# A nanobody against a fascin-like domain-containing protein

The target is a fascin-like domain-containing protein from Fusarium oxysporum.

Target sequence: MLALATLGKYVASAANGGHLSASGTSANDAYAFSSVYVPNAGTLQLARSNQYVTADQSGASALSATRATASTWERFIIRQKIGESQGVYSIKAASNGKYVRVGGDGALVNDGAVENDATGFRFVKA

Starting nanobody, numbered sequentially: QVQLQESGGGLEQPGGSLRLSCATSGVTVSINVVGWYRQAPGKQRELVATFSSGGRIKYADFVEGRFTISRDNAKNTVYLQMNGLRPEDTAVYYCHALAYNYEIGLLVEYWGQGTQVTVSS

Folding the sequences together gives this model.
């Protein structure tokens, strides 16, 4: 099981259980994920619901853990970020080639055109 | 950290040859796919050749038998032998790997910094 950490926060739900956000102040607040691998990509499945993270509407909506099955929008590529501290990774949606970043409201959004747009994430055992 | 280090790029004339090398160093990973991509100015990065863990080799159509990918497992190095070079082959060539990283338990994509290949017209 893995928690995602970025910007001094952990990835958790927004207040109403909607989109994923960089909102958890401690590891106890963090959502725990598992990963299932497919050729050339992976998925992130939220442990508490068994639902997959999706770049919904091909990335037009913020990320959410709302899909019962993994298809095109649930495939992500984890990449080691060059020039960053050790253990920092980018997340890219395989469906549209765009990177995940943390928006101004804290939500995880899939609109980064190039890797330099991507928010860096660490993966922490939960 | 895993590092991919390319070498062997340079300037050649049409019809010439170059051999690119990519050395892998850092933490232990299980390589799923390793290979070469290239990016010419103003173009998208495109596949050149891959070598998968099952030994399967794939080449892009534009290679037309001119390039050969190979691996030296003892040196953790993959090679791209480039023969019959053409001006269209001018690009930055990147080593690429998709590998399971045992320290974090994830399949991770790694890229090298790139090596310039220039074929004069």
């Amino acid at each position: 099981m893995l928690a995602l950490a970025t910007l001094g926060k952990y990835v958790a739900s927004a207040a109403n259980g909607g989109h994923l956000s960089a909102s958890g102040t401690s590891a106890n607040d963090a959502y725990a994920f598992s990963s299932v691998y497919v050729p050339n990509a992976g998925t992130l499945q939220l442990a508490r619901s068994n639902q997959y993270v999706t770049a919904d509407q091909s990335g037009a909506s913020a990320l959410s853990a709302t899909r019962a099955t993994a298809s095109t929008w649930e495939r992500f590529i984890i990449r080691q970020k060059i020039g960053e501290s050790q253990g920092v990774y980018s997340i890219k949606a395989a469906s549209n080639g765009k990177y995940v970043r943390v928006g101004g409201d804290g939500a995880l959004v899939n609109d980064g055109a190039v890797e330099n747009d991507a928010t860096g994430f660490r993966f922490v055992k939960a | 950290q895993v590092q991919l280090q390319e070498s062997g790029g340079g300037l050649e004339q049409p019809g010439g040859s170059l051999r690119l090398s990519c050395a892998t160093s850092g933490v232990t990973v299980s390589i799923n796919v390793v290979g070469w991509y290239r990016q010419a100015p103003g173009k998208q990065r495109e596949l050149v050749a891959t070598f998968s863990s099952g030994g399967r080799i794939k080449y892009a159509d534009f290679v037309e038998g001119r390039f050969t990918i190979s691996r030296d497992n003892a040196k953790n190095t993959v090679y791209l032998q480039m023969n019959g070079l053409r001006p269209e082959d001018t690009a930055v060539y990147y080593c690429h790997a998709l590998a399971y990283n045992y320290e974090i338990g994830l399949l991770v994509e790694y890229w090298g910094q790139g090596t310039q290949v220039t074929v004069s017209s």

All structures and binding outcomes here are computed predictions, not measurements.

## Round 1

After L98T + I104Y + G105S + E109W, the binder is predicted to bind far more loosely. No reliable pose emerges. All four edits lie in CDR3, where E109 forms a salt bridge with target R79 and backbone hydrogen bonds with target I78 and Q80. Tryptophan cannot supply that charge, though any of the edits could contribute.

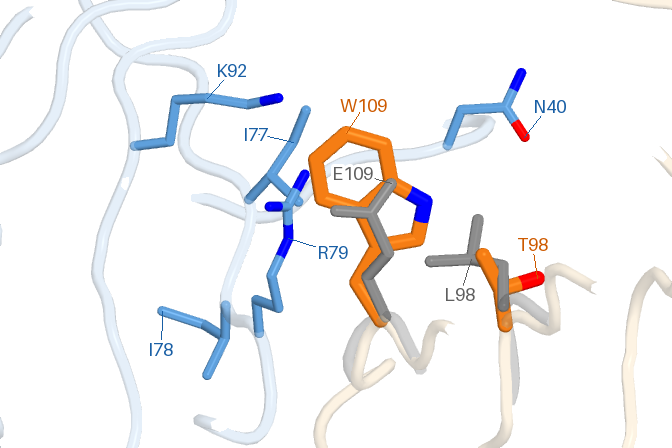
E109W and L98T (old side chains gray, new orange), overlaid on the earlier pose near target N40, I77, I78 and R79 (blue). In every panel, a dashed line is a polar contact in that particular model; the text follows the consensus of the predictions, so the two can differ.

## Round 2

Applied to the best design so far, N32E + L106W is predicted to strongly disfavor binding. Binder N32, in CDR1, only grazes target N40, while L106 lies against target L2 and F123. The variant's placement is uncertain; either the added charge or the bulky indole may be responsible.

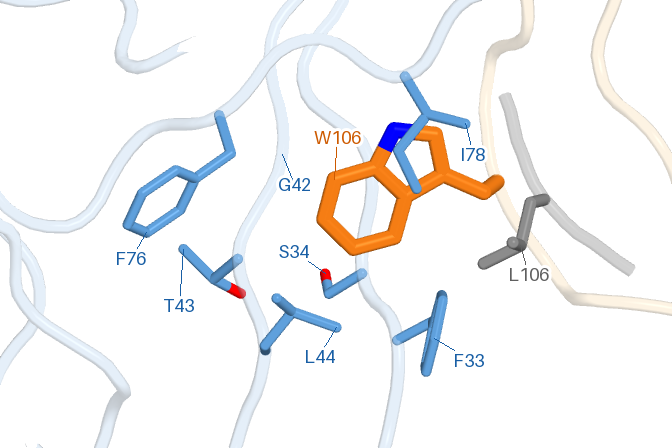
L106W with target F33, S34, L44 and I78.

## Round 3

There is reason to expect that I104N + V108N makes binding much weaker. Both original side chains rest against target Y89, and V108 also meets target I78, R79 and Q80. Polar amides probably suit this largely hydrophobic patch poorly, and no dependable pose remains.

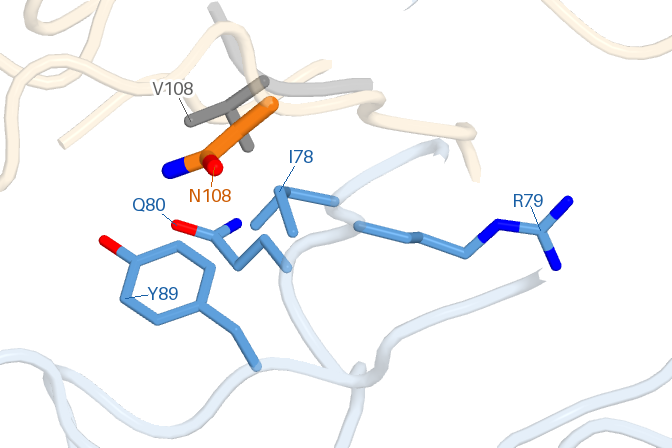
V108N overlaid on the earlier pose, with target I78, R79, Q80 and Y89.

## Round 4

After L98D + L106M + L107N + E109D, the binder is expected to bind far more loosely. Its position becomes unclear. Binder L98 and L107, which meet target N40 and Y37 respectively, turn polar, while the shorter aspartate at 109 may struggle to reach target R79. These effects cannot be separated.

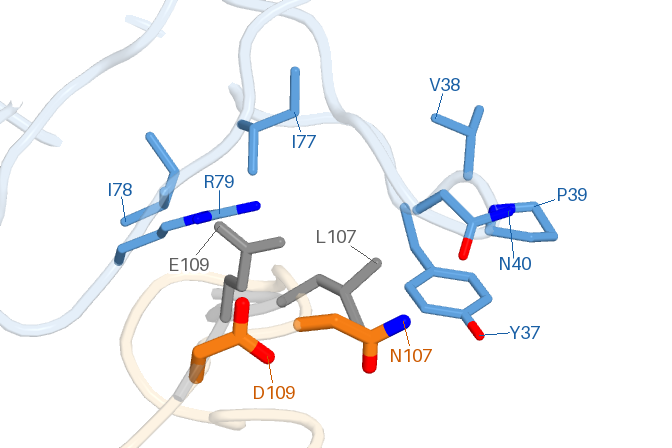
E109D and L107N with target Y37, N40, I77 and R79.

## Round 5

Applied to the best design so far, L98F is predicted to favor binding. Leucine and phenylalanine both contact the target loop at N40, so the gain plausibly comes from a broad, flat ring fitting the same surface better. F98 is carried forward.

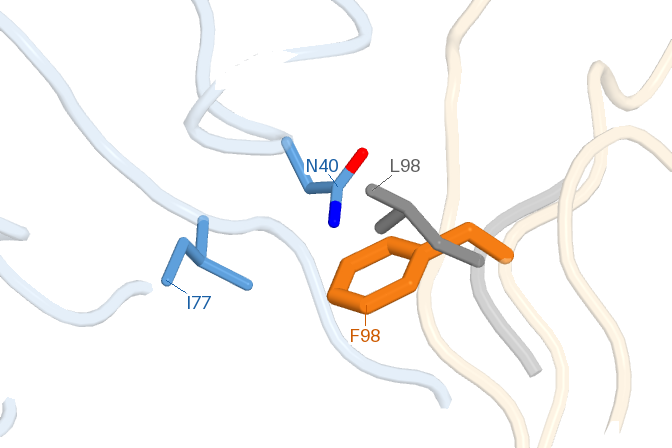
L98F with target N40 and I77.

## Round 6

There is reason to expect that V33T + Y102F + G105N + L107V makes binding stronger. Binder T33 brushes target N40, as valine did. Positions 102 and 105, previously without steady partners, now graze target K125, and 105 also reaches target F33. Binder V107 keeps the leucine's contacts with target S35 and N40 but loses Y37. These small changes single out no cause, and all four edits are kept.

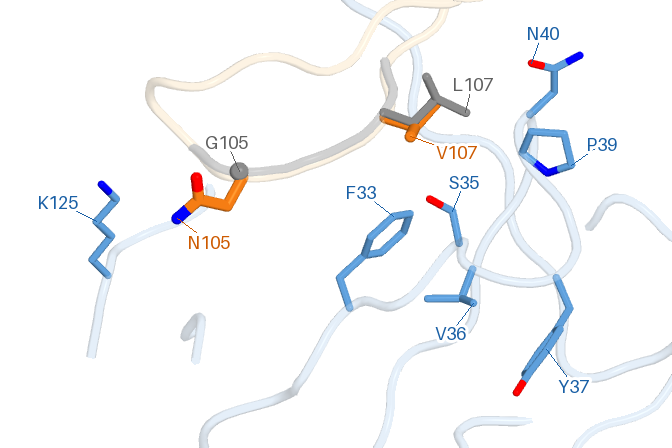
L107V and G105N with target F33, S35, Y37, N40 and K125.

## Round 7

After N32D, the binder is predicted to bind more loosely. Where asparagine skimmed target P39 and N40, aspartate settles against target Y37, and binder I104 gains contact with target F123. These gains do not explain the decline; a partly buried charge might.

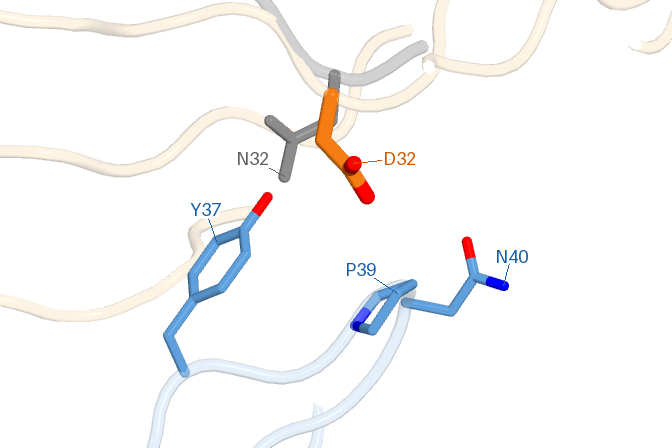
N32D with target Y37, P39 and N40.

## Round 8

Applied to the best design so far, F98E is predicted to strongly disfavor binding. This edit alone leaves the binder without a trustworthy pose. The ring beside target N40 gives way to a carboxylate, which is probably costly to strip of water there.

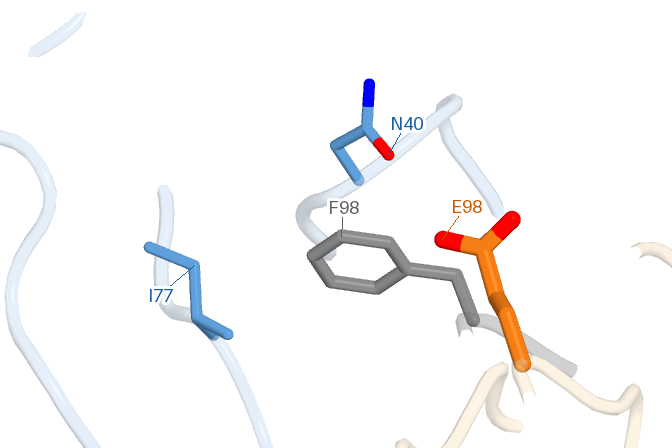
F98E with target N40 and I77.

## Round 9

There is reason to expect that Y110F makes binding much weaker. Either ring contacts target Q80, but binder V2 loses its backbone hydrogen bond to that residue, and binder V108 loses touch with it too. The tyrosine hydroxyl may help organize this edge of the interface in the current pose.

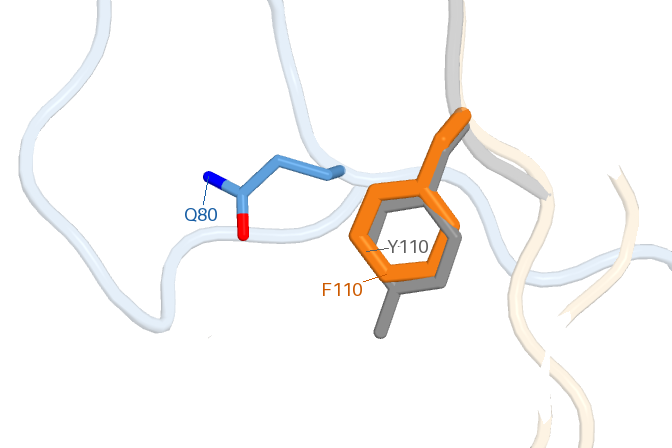
Y110F with target Q80.

## Round 10

After F98I + I104Q + V108F + Y110I, the binder is expected to bind far more loosely. No convincing pose is found. The edits remove the binder's rings beside target N40 and Q80, put a polar group by target Y89, and add bulk next to target I78. Any of these could matter.

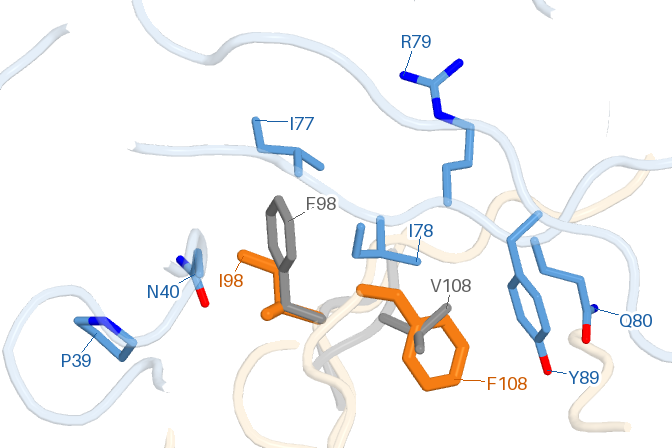
V108F and F98I overlaid on the earlier pose, with target N40, I78 and Y89.

## Round 11

Applied to the best design so far, T33N + V107R is predicted to strongly disfavor binding. Binder position 33 still grazes target N40. At 107, valine's close fit against target S35 and N40 becomes glancing contact with S35, Y37, N40 and I78. The long, charged arginine seems the likelier cause, though it is not tested alone.

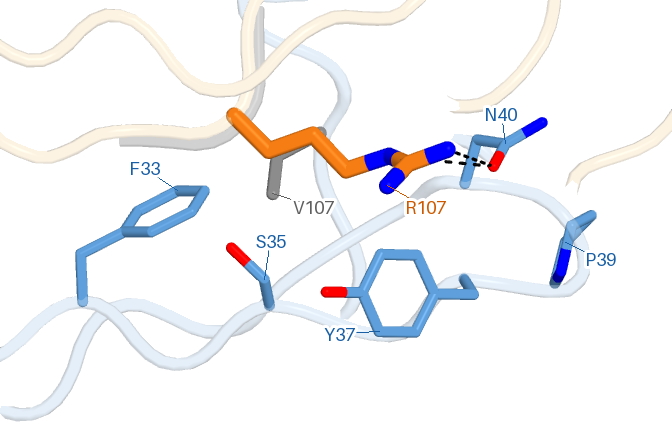
V107R with target S35, Y37 and N40.

## Round 12

There is reason to expect that F98Y + N105G + L106G + V107A makes binding much weaker. The pose is unresolved. Trimming binder 106 and 107 removes nonpolar surface that met target L2, F33, F123, S35 and N40, and adjacent glycines may loosen CDR3. The effect of the new hydroxyl at 98 remains unknown.

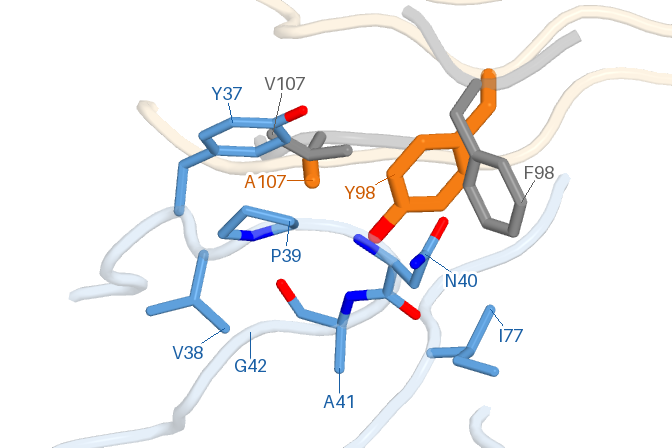
F98Y and V107A with target Y37, N40, A41 and I77.

## Round 13

After I104V + V107I + V108I + Y110R, the binder is predicted to bind far more loosely. It finds no clear placement. Three edits conservatively resize side chains facing target Y89, S35 and I78. The fourth replaces the tyrosine at target Q80 with a cation, and round 9 makes it a reasonable suspect.

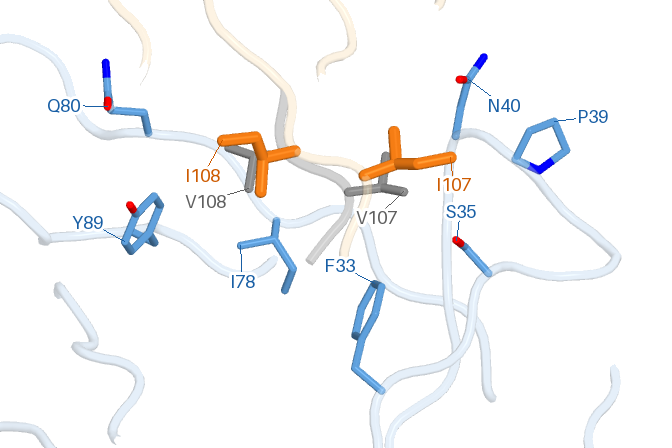
V108I and V107I overlaid on the earlier pose, with target S35, I78 and Y89.

## Round 14

Applied to the best design so far, V108P is predicted to strongly disfavor binding. Proline keeps contact with target Y89 but loses I78, R79 and Q80. Its ring constrains the backbone and may distort the neighboring stretch, where binder E109 pairs with the target strand.

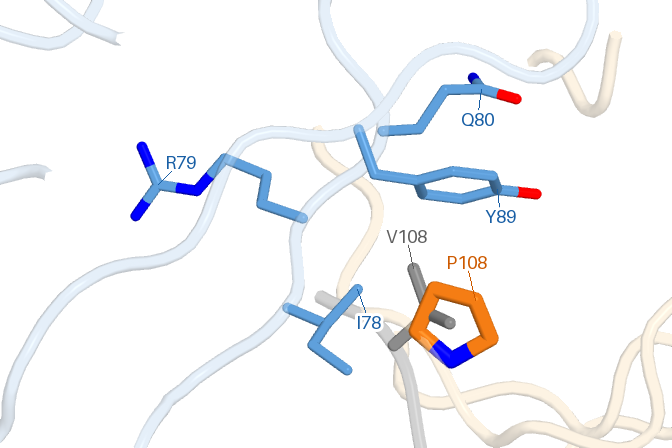
V108P with target I78, R79, Q80 and Y89.

## Round 15

There is reason to expect that N105R + V108I makes binding stronger. The pose shifts: binder N32, T33 and F98 all gain contact with target Y37. Binder R105 brushes target F33, S34 and S35, where asparagine grazed F33 and K125. Binder I108 holds target I78 and Y89 but releases R79 and Q80.

Binder V2 also loses its hydrogen bond to target Q80, and L106 leaves target L2 and F33. The new contacts around target Y37 may outweigh these losses, which suggests that the Q80 contacts lost in round 9 are not needed in every pose. Both edits are kept, with neither credited alone.

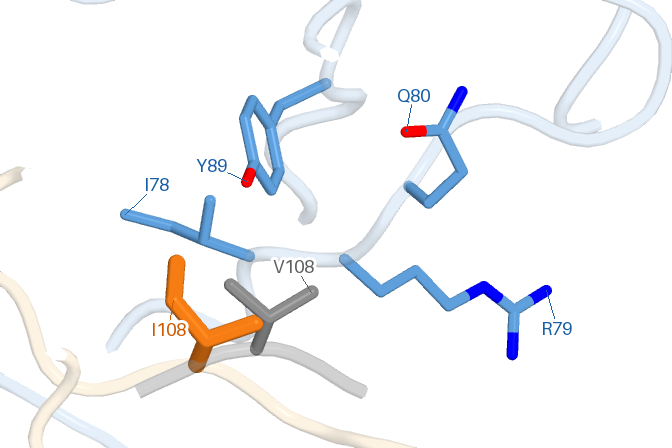
V108I with target I78, R79, Q80 and Y89.

## Round 16

After R105L + E109Q, the binder is expected to bind far more loosely. No credible pose survives. Binder R105 makes only light contacts, whereas E109 forms the salt bridge with target R79. Neutral glutamine cannot preserve that pairing, a plausible cause, although the leucine may contribute.

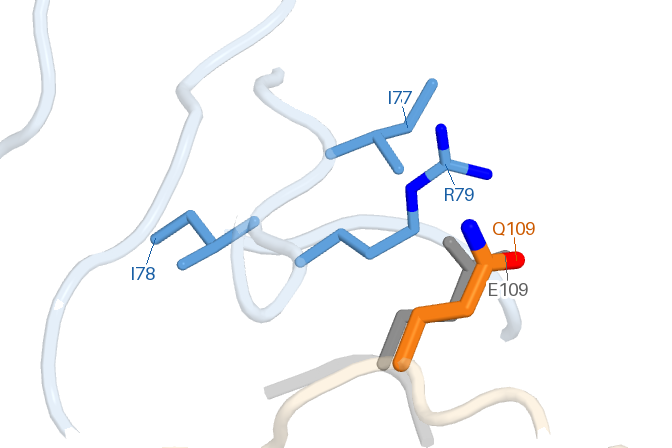
E109Q with target I77, I78 and R79.

## What the target wants

The best design overall comes from round 15 and differs from the start by V33T + L98F + Y102F + G105R + L107V + V108I. It is predicted to bind far better than the start, with a confidently modelled interface.

Final sequence: QVQLQESGGGLEQPGGSLRLSCATSGVTVSINTVGWYRQAPGKQRELVATFSSGGRIKYADFVEGRFTISRDNAKNTVYLQMNGLRPEDTAVYYCHAFAYNFEIRLVIEYWGQGTQVTVSS

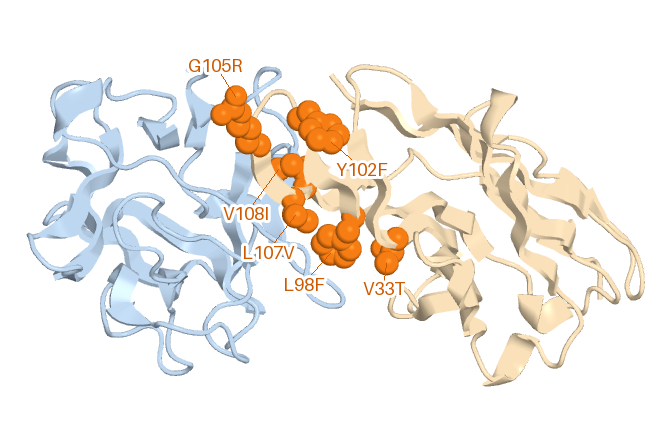
The final complex, with the target pale blue, the binder pale orange and side chains changed from the start as orange spheres.

The predictions favor a largely hydrophobic CDR3 spanning the target's strands and the loop around Y37. At binder 98 they favor phenylalanine, which ends up against target Y37, N40, A41 and I77. Aliphatic side chains suit the rest: I104 against target Y89 and F123, L106 against target S34, S35 and F123, and I108 against target I78 and Y89. Compact V107 lies along the target loop and makes a backbone hydrogen bond to S35.

Binder E109 adds a salt bridge to target R79 and backbone pairing with target I78; every variant replacing it fares poorly, although none changes it alone. In CDR1, neutral N32 and T33 rest against target Y37.

The clearest things to avoid, each predicted to weaken binding on its own, are glutamate at binder 98, aspartate at 32, proline at 108 and, at least in the earlier pose, phenylalanine in place of Y110. Combined edits also caution against polar or charged side chains at binder 104, 107 and 108.